# Varying an antibody Fv against a universal stress protein

The target is a nucleotide-binding universal stress protein of the UspA family, from Propionibacteriales. The antibody's site combines a partly hydrophobic helix face with loops rich in arginine and glutamate.

Target sequence: MRLAVWVTEGTWPATIDAARDLIGDDQAEVMLIHVLEAGRPPREGFGSLMGRGRVRRSEEQLHQWSEEAAQQMLDQAAERLGRPATVRLETGFPERIVTAVADEVDYLVIGRDGDRSRLGPHSLGKHTRFVVDHAPCRVLLIWPGDVPSSGSLPPPPPDR

Starting Fv: VH: QVQLVQSGAEVKKPGASVKVSCKASGYTFTSYFINWVRQAPGQGLEWMGDIFPHNGKTQYDKKFQGRVTMTRDTSISTAYMELSRLRSDDTAVYYCARETLNPEILTGFDVWGQGTTVTVSS VL: DIQMTQSPSFLSASVGDRVTITCRASQGIEKYLAWYQQKPEKAPKRLIYAASSLASGVPSRFSGSGSGTEFTLTISSLQPEDFATYYCQQLVDEPVTFGQGTKLEIK

A model of the two together, with the target as the first chain:
């Protein structure tokens, strides 16, 4: 069994536990993947900030610390999994990278990373929704905490 | 779901120290900055400093340099702020607040603790 | 240090009014300004970040604009729950600084 866990902030303990439960005593090749989302820096006034001695944080420092924190999260996830795994830290477009990883595995484990206070489509972030819709594998989709009550269920979508 | 829960109110005498805790839940504690902000009665917001829980690095406002120490315990997802040599004008509500690491977006402080009242009186 | 100056310090208004609060930075901060709402005995709540981006869960009657040194928070149609103190904040320079606040009271 080949399994990927999409490790994301706020969801990964639950997705790791679910991955462990899914595997049970079986043999598995496990990949833990996190994607640092590539952004676009603002360009207006960039020269006015450059060279100020009191600038709170450099963009390079923030990027380095983001990579270090993400790697630590992956290491903690691997320790929690309690079995050998390949750990991948990527930078780019999450929906493209994770969908490509899904083509290499039998199962992809994903946590709901949107609005978790209510049932419904807003429980998934935009990139997560794309991956759920396009992953060419089996998807195990996890509520990372308490499941909202059925009373929060929105009305059915129109035109169905 | 994302929460910062602070320790309870404190009453101190001048010259003492106070240590306020801030317990994080619902997110990866080491992936966000924690800022400390205080507010004296009837006054505005005053930033004291920050800590990055992943590596423990801190920055302090120069007004507090030498009196403030910010620490964390990543095993219990808790940040601490200790202020020493207390004076009556340190009487305030002390807040912890979360800040994203995202280098592309400076978003301010998106989640705040409930505040801890520290009263310094003789 | 970058001084943040809000205007006015006090504002009286009626439900339904359009309210404008301004914030001036002593040095250019591009668009890296946030707005907060604080009600008595409560922690501040973020309304706006990056000068004009609306925070999640914040009503669309709130809007922000500005860049450089001059910024505006606008409430298009004041509601009873909007009576509070409002703070701007710059995040670029150490130390992080807030405006002195604008108290918005019911007329």
């Amino acid at each position: 069994m080949r399994l990927a866990v999409w490790v994301t902030e706020g969801t990964w303990p639950a997705t790791i536990d679910a991955a462990r439960d899914l595997i049970g005593d079986d043999q598995a090749e496990v990949m833990l993947i996190h994607v640092l989302e590539a952004g676009r820096p603002p360009r207006e006034g960039f020269g006015s900030l450059m060279g100020r001695g009191r600038v709170r944080r450099s963009e390079e420092q923030l990027h380095q610390w983001s990579e270090e924190a993400a790697q630590q999260m992956l290491d903690q996830a691997a320790e929690r999994l309690g079995r050998p795994a390949t750990v991948r830290l990527e930078t780019g477009f999450p929906e493209r990278i994770v969908t490509a990883v899904a083509d290499e595995v039998d199962y992809l484990v994903i946590g709901r990373d949107g609005d978790r206070s209510r049932l419904g489509p807003h429980s998934l972030g935009k990139h997560t929704r794309f991956v759920v819709d396009h992953a060419p594998c089996r998807v195990l989709l996890i509520w990372p905490g308490d499941v909202p009550s059925s009373g929060s269920l929105p009305p059915p979508p129109p035109d169905r | 779901q994302v929460q910062l829960v602070q320790s309870g109110a404190e009453v101190k005498k001048p010259g003492a120290s106070v240590k306020v805790s801030c317990k994080a839940s619902g997110y990866t504690f080491t992936s966000y900055f924690i800022n400390w902000v205080r507010q004296a009665p009837g006054q505005g917001l005053e930033w004291m400093g920050d800590i990055f829980p992943h590596n423990g690095k801190t920055q302090y406002d120069k007004k507090f340099q030498g009196r403030v120490t910010m620490t964390r315990d990543t095993s219990i997802s808790t940040a601490y702020m200790e202020l020493s040599r207390l004076r009556s004008d340190d009487t305030a509500v002390y807040y912890c607040a979360r800040e994203t690491l995202n280098p592309e977006i400076l978003t301010g402080f998106d989640v705040w603790g409930q505040g801890t009242t520290v009263t310094v009186s003789s | 240090d970058i001084q943040m100056t809000q205007s006015p310090s006090f504002l009286s208004a009626s439900v339904g009014d359009r309210v404008t609060i301004t914030c001036r930075a002593s040095q250019g901060i591009e668009k890296y300004l946030a707005w907060y709402q604080q009600k008595p005995e409560k922690a501040p709540k973020r309304l706006i970040y990056a000068a004009s981006s609306l925070a999640s869960g914040v009503p669309s009657r709130f809007s922000g604009s500005g860049s450089g040194t001059e910024f505006t928070l606008t409430i298009s149609s004041l509601q009873p729950e909007d009576f509070a103190t409002y703070y701007c904040q710059q995040l670029v320079d150490e130390p992080v600084t807030f405006g002195q606040g604008t108290k918005l009271e019911i007329k």

Every structure and outcome here is a model's prediction, not a measurement. Numbering runs sequentially along each chain, without an antibody scheme. Binder residues carry VH or VL, and all other numbered residues are the target's. Each variant is built on the current lead, the best design so far, and compared with it.

## CDR contacts with the helix and the arginine-rich loop

The first variant is VH Y27N+K57V. VH Tyr27 only grazes Glu9, while VH Lys57 rests on Trp65. Once both mutations are in the sequence, predicted affinity is about unchanged, and the starting design stays. VH Asn27 brushes Gly10 and Thr11, and VH Val57 still meets Trp65, suggesting that this contact needs no charge.

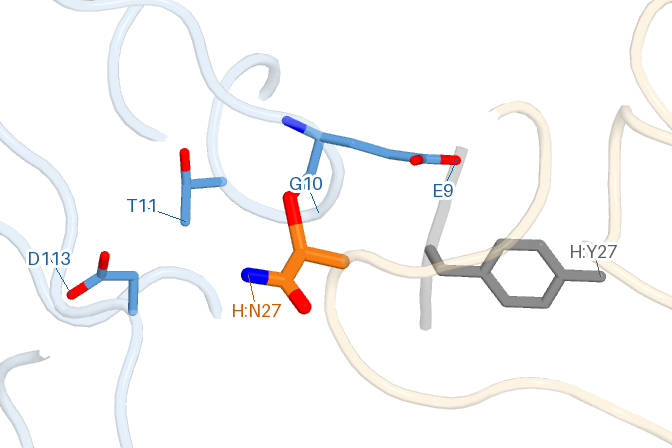
VH Y27N beside target Glu9, Gly10, Thr11 and Asp113, with the old side chain gray, the new one orange and target residues blue. Throughout, dashed lines are the polar contacts of just the one model drawn; the discussion ignores those that don't recur across predictions.

VH F33L + VL G28P changes both chains. VH Phe33 lies against Arg57, Leu62 and Trp65, and the VL Gly28 backbone hydrogen-bonds to Arg52. Predicted target engagement is reduced relative to the current lead. No reliable pose emerges, so the cost could come from the lost ring, proline's backbone constraint or both.

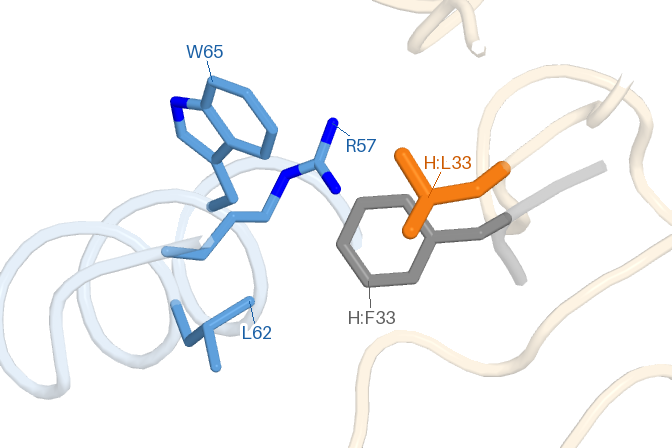
VH F33L with target Arg57, Leu62 and Trp65.

VL V92K replaces a CDR-L3 valine that touches Leu49 and shares a backbone hydrogen bond with Arg56. If this mutation is made, binding is expected to be poorer. The lysine cannot be placed with confidence, but a positive charge plausibly suits this arginine-rich loop badly.

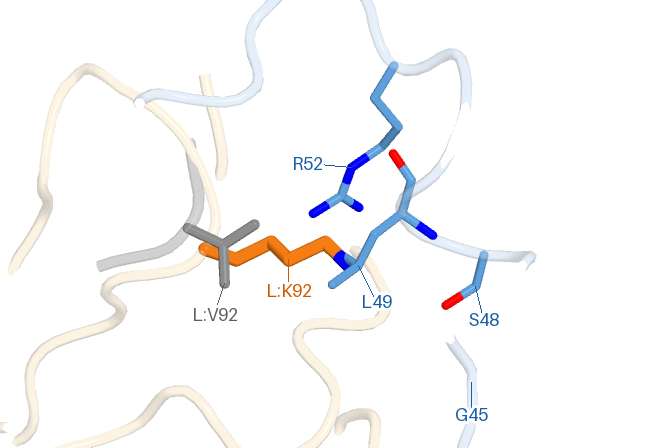
VL V92K, laid onto the earlier design's pose, with target Gly45, Ser48, Leu49 and Arg52.

VH L101T alters a CDR-H3 leucine nestled against Trp65 and Ser66. Swapped into the current lead, it impairs predicted binding. The new contacts are uncertain, though the shorter, more polar threonine probably covers the tryptophan less well.

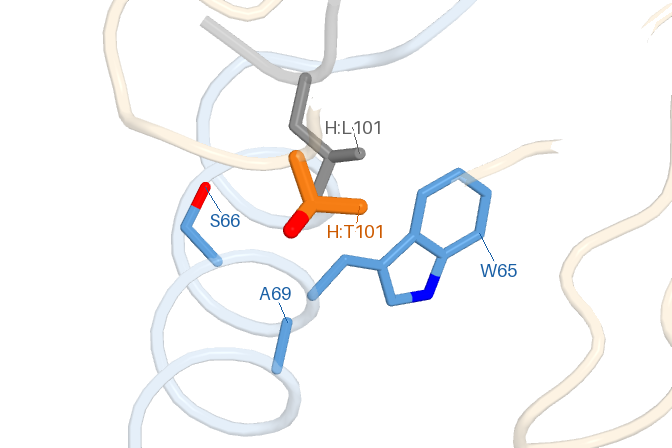
VH L101T with target Trp65, Ser66 and Ala69.

VH F52S removes a CDR-H2 ring that also leans on Trp65. Per the model, binding moves downward. There is no dependable structure to inspect, but serine is unlikely to replace the broad contact between two aromatic side chains.

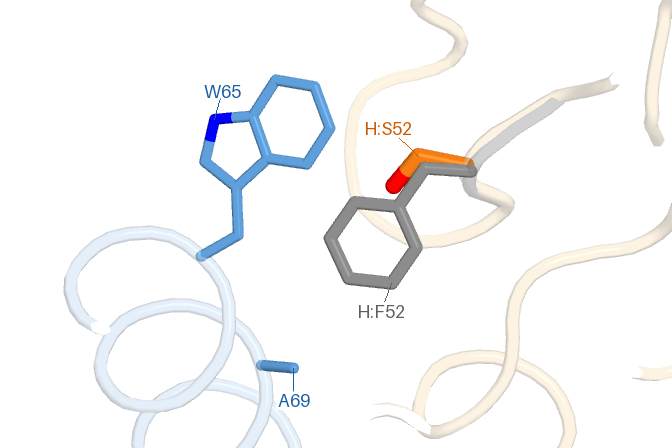
VH F52S, laid onto the earlier design's pose, with target Trp65 and Ala69.

VL V92Y returns to the valine beside Leu49. Once tyrosine is in the sequence, predicted affinity is lower. Its placement is unresolved, and the large, hydroxyl-bearing ring may fit poorly against the target loop as it sits in this lead.

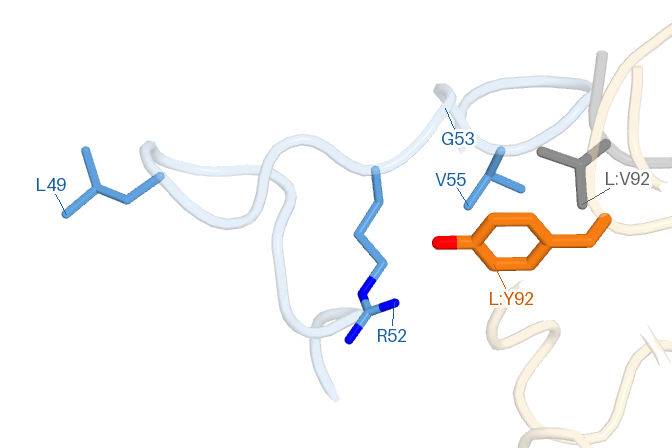
VL V92Y with target Leu49, Arg52, Gly53 and Val55.

VL E94D shortens a glutamate that holds Arg54 through a salt bridge and backbone hydrogen bonds, and also contacts Arg56. The computed effect is weaker engagement. No trustworthy pose shows why, but with the charge preserved, reach or geometry is the likely cause.

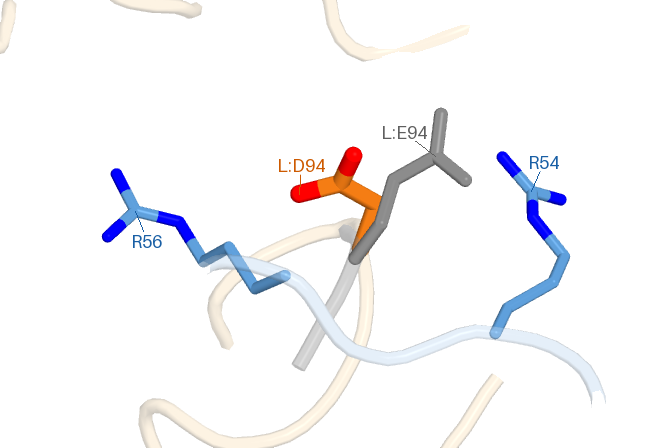
VL E94D with target Arg54 and Arg56.

## CDR-H1 and the helix around Ala69

VH S31M, still made on the starting design, replaces a serine that only skims Glu9 and Ala69. If methionine goes here, binding is predicted to be far better, and this variant becomes the current lead. VH Met31 packs against Glu9, Ala69, Ala70 and Met73. Nearby, VH Thr28 now hydrogen-bonds to the Glu9 backbone, and VH Phe52 reaches Ala69. Alanines leave room on a helix surface, and the long, flexible side chain appears to fill it.

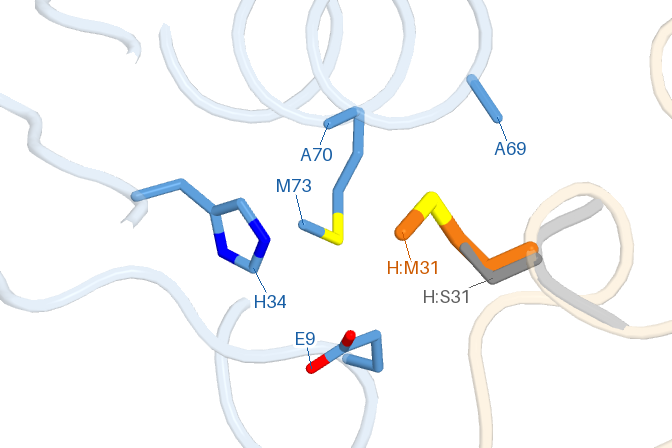
VH S31M with target Glu9, His34, Ala69, Ala70 and Met73.

VH M31V exchanges that methionine, which spans Glu9 to Met73, for a short, branched residue. Swapped into the current lead, it severely impairs modelled binding. The pose is uncertain, but since both serine and valine trail methionine, the position seems to need length as well as nonpolar character.

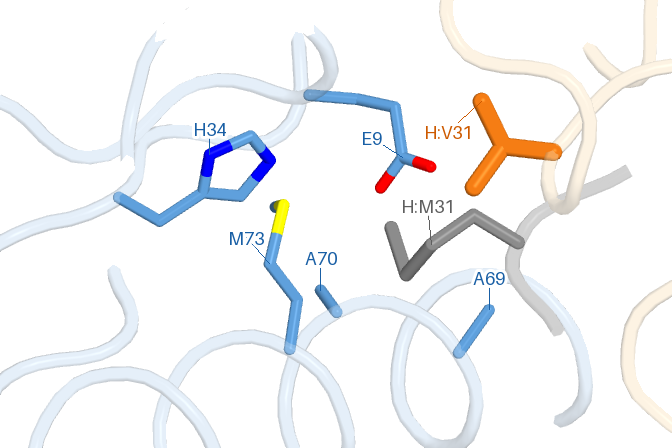
VH M31V with target Glu9, His34, Ala69, Ala70 and Met73.

VH H54S + VL V92Y revisits the light-chain valine while removing a histidine that contacts Glu68, Ala69 and Gln72 and hydrogen-bonds to the last. Per the model, binding moves sharply downward. VH Ser54 keeps Ala69 and the Gln72 bond, while VL Tyr92 lies along Gly53, Arg54 and Val55. The pose shifts, so that VH Met31 loses Met73 and VH Thr28 loses its bonds to the Glu9 backbone. These losses may outweigh the new contacts. The tyrosine is unfavorable alone, but the serine's share is unknown.

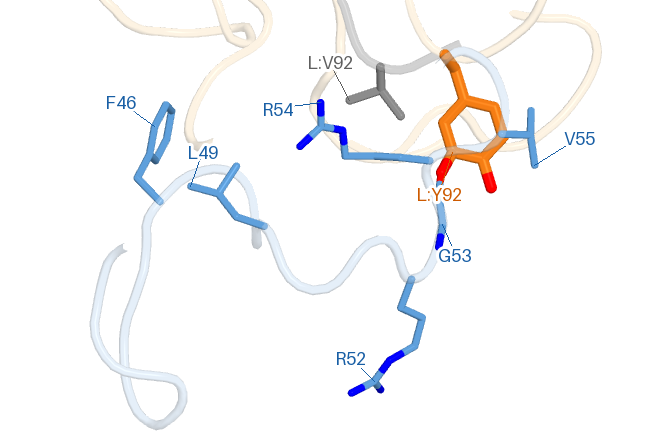
VL V92Y with target Phe46, Leu49, Arg52, Gly53, Arg54 and Val55.

## CDR-H3 and its surroundings

In VH G26L+P103R, the original glycine sits at the fringe of Gly10 and Arg116, and the proline rests on Leu62 and His63. Once both mutations are in, computed affinity is much the same, and neither is kept. VH Leu26 stays peripheral. VH Arg103 retains the proline's partners, adds Ser66 and hydrogen-bonds to His63, so extra contacts need not mean a better design.

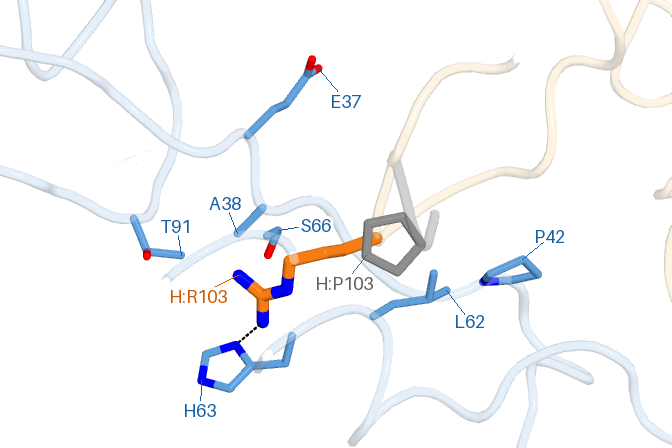
VH P103R with nearby target residues, including Leu62, His63 and Ser66.

VH E99L+T100R replaces a glutamate salt-bridged to Arg56 and Arg57 and a threonine that scarcely reaches Arg57. Predicted engagement is greatly improved, and both mutations join VH S31M in the current lead. VH Leu99 has no stable target contact, while VH Arg100 forms a salt bridge with Glu37.

The pose also shifts. VH Asn55 gains contact with Trp65, VH Gln59 with Arg57 and VH Leu101 with Leu62. Meanwhile VH Phe33 leaves Leu62, and VH Asn35 and VH Asp50 release Arg56. The new charge pair and repacking probably outweigh those losses, although neither mutation can be credited alone.

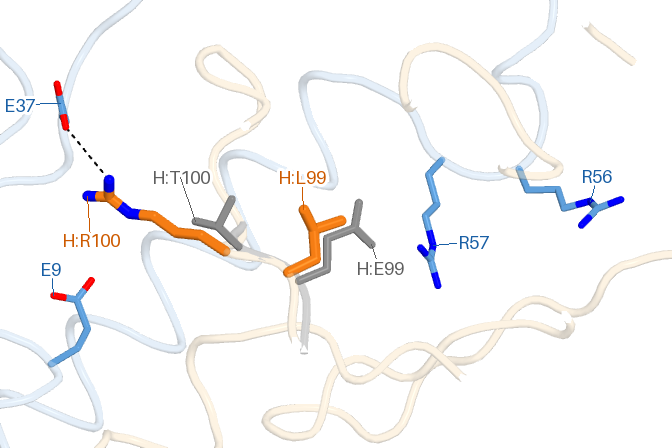
VH E99L+T100R with target Glu9, Glu37, Arg56 and Arg57.

## CDR-H2 and the light-chain edge

VH K57G strips away the lysine side chain lying on Trp65. If it is made, predicted binding is comparable, and the lead stays. VH Gly57 makes only glancing contact with Arg57 and Trp65. Together with the earlier valine, this suggests that the lysine contributes little.

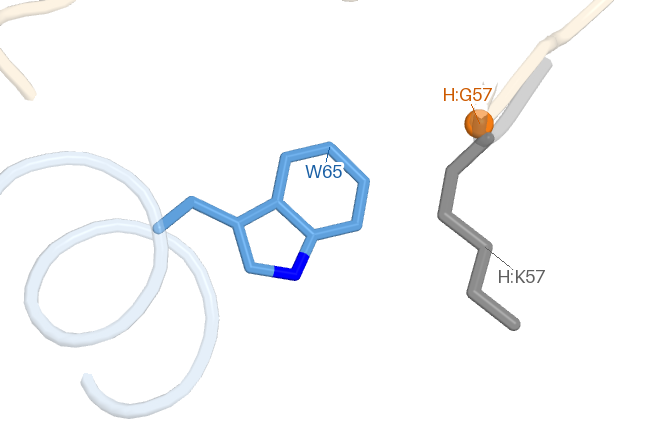
VH K57G with target Trp65.

VL V92F changes a valine that now contacts Phe46. Swapped into the current lead, it does not appreciably alter modelled binding and is not kept. VL Phe92 finds no lasting partner, and VL Glu30 loses Phe46, so these contacts seem dispensable. The contrast with tyrosine could reflect either the shifted pose or the missing hydroxyl.

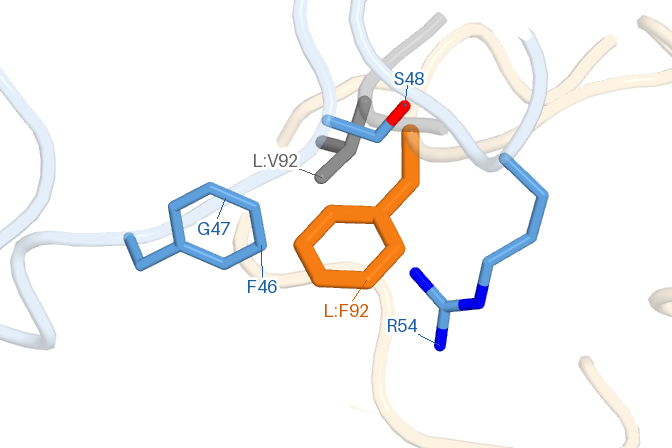
VL V92F with target Phe46, Gly47, Ser48 and Arg54.

VH D50S removes an aspartate salt-bridged to Arg57. Per the model, binding falls relative to the current lead. VH Ser50 makes no persistent contact, VH Phe33 loses Arg57, and VL Glu30 loses Phe46. The aspartate probably both attracts the arginine and holds it against the VH Phe33 ring.

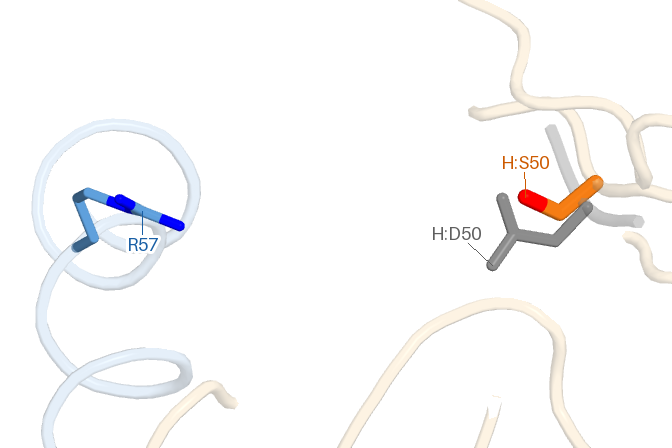
VH D50S with target Arg57.

VH N55M+T58W alters an asparagine on Trp65 and a threonine just within reach of Arg57. Once the pair is in the sequence, predicted affinity is far lower. VH Met55 still meets Trp65 and VH Trp58 still only brushes Arg57, so the contacts do not explain the drop.

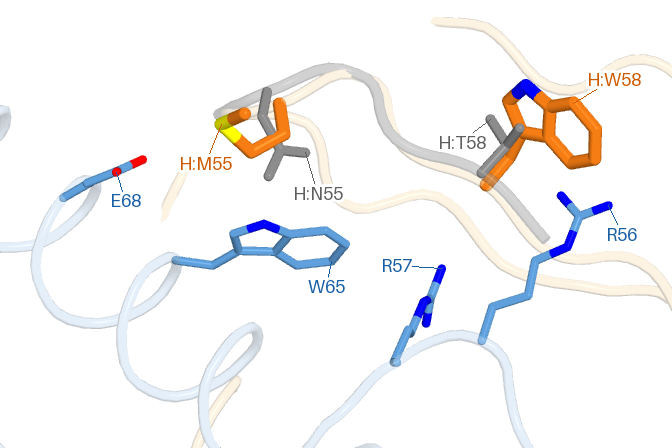
VH N55M+T58W with target Arg56, Arg57, Trp65 and Glu68.

VH H54A trims the histidine that spans Glu68, Ala69 and Gln72. Computed engagement is comparable to that of the current lead, which is retained. VH Ala54 touches Ala69 and hydrogen-bonds to Gln72 through its backbone. The pose shifts, VH Thr28 rearranges its bonds to Glu9, and VH Asn55 gains a hydrogen bond to Glu68, perhaps offsetting the lost ring.

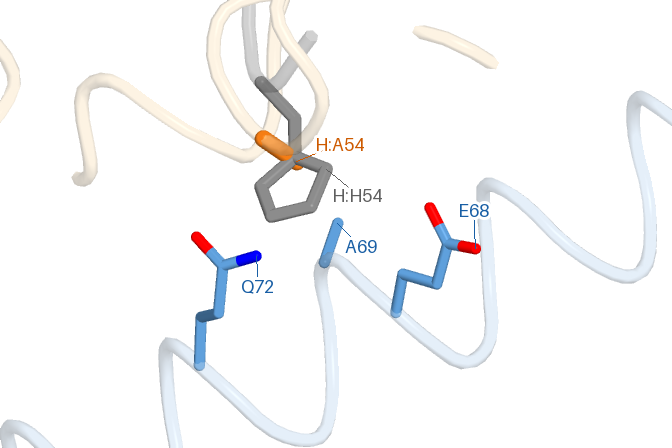
VH H54A with target Glu68, Ala69 and Gln72.

## The whole interface

The best design overall carries VH S31M+E99L+T100R with VL unchanged. It is predicted to bind far better than the start, and its interface is modelled with confidence.

Final Fv: VH: QVQLVQSGAEVKKPGASVKVSCKASGYTFTMYFINWVRQAPGQGLEWMGDIFPHNGKTQYDKKFQGRVTMTRDTSISTAYMELSRLRSDDTAVYYCARLRLNPEILTGFDVWGQGTTVTVSS VL: DIQMTQSPSFLSASVGDRVTITCRASQGIEKYLAWYQQKPEKAPKRLIYAASSLASGVPSRFSGSGSGTEFTLTISSLQPEDFATYYCQQLVDEPVTFGQGTKLEIK

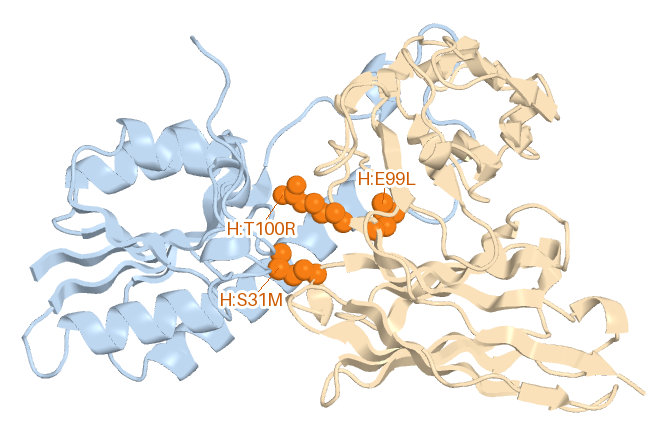
The whole final complex, with the target pale blue, the binder pale orange and side chains that differ from the start as orange spheres.

The predictions favor a binder whose heavy chain covers the target helix with sizable nonpolar side chains. That means a long, flexible methionine at VH 31 against Ala69, Ala70 and Met73, with aromatic VH Phe52, aliphatic VH Leu101 and probably VH Phe33 around Trp65. They also favor matched charges beside this patch: VH Asp50 facing Arg57, and VH Arg100 facing Glu37 in combination with VH Leu99.

VH 57 is permissive, VH 54 accepts alanine, and VH 26, 27 and 103 tolerate the paired mutations tried. The predictions argue against shrinking the nonpolar anchors, neutralizing VH Asp50 or introducing VH N55M+T58W. At least in the starting pose, they also disfavor shortening VL Glu94 and placing lysine or tyrosine at VL 92.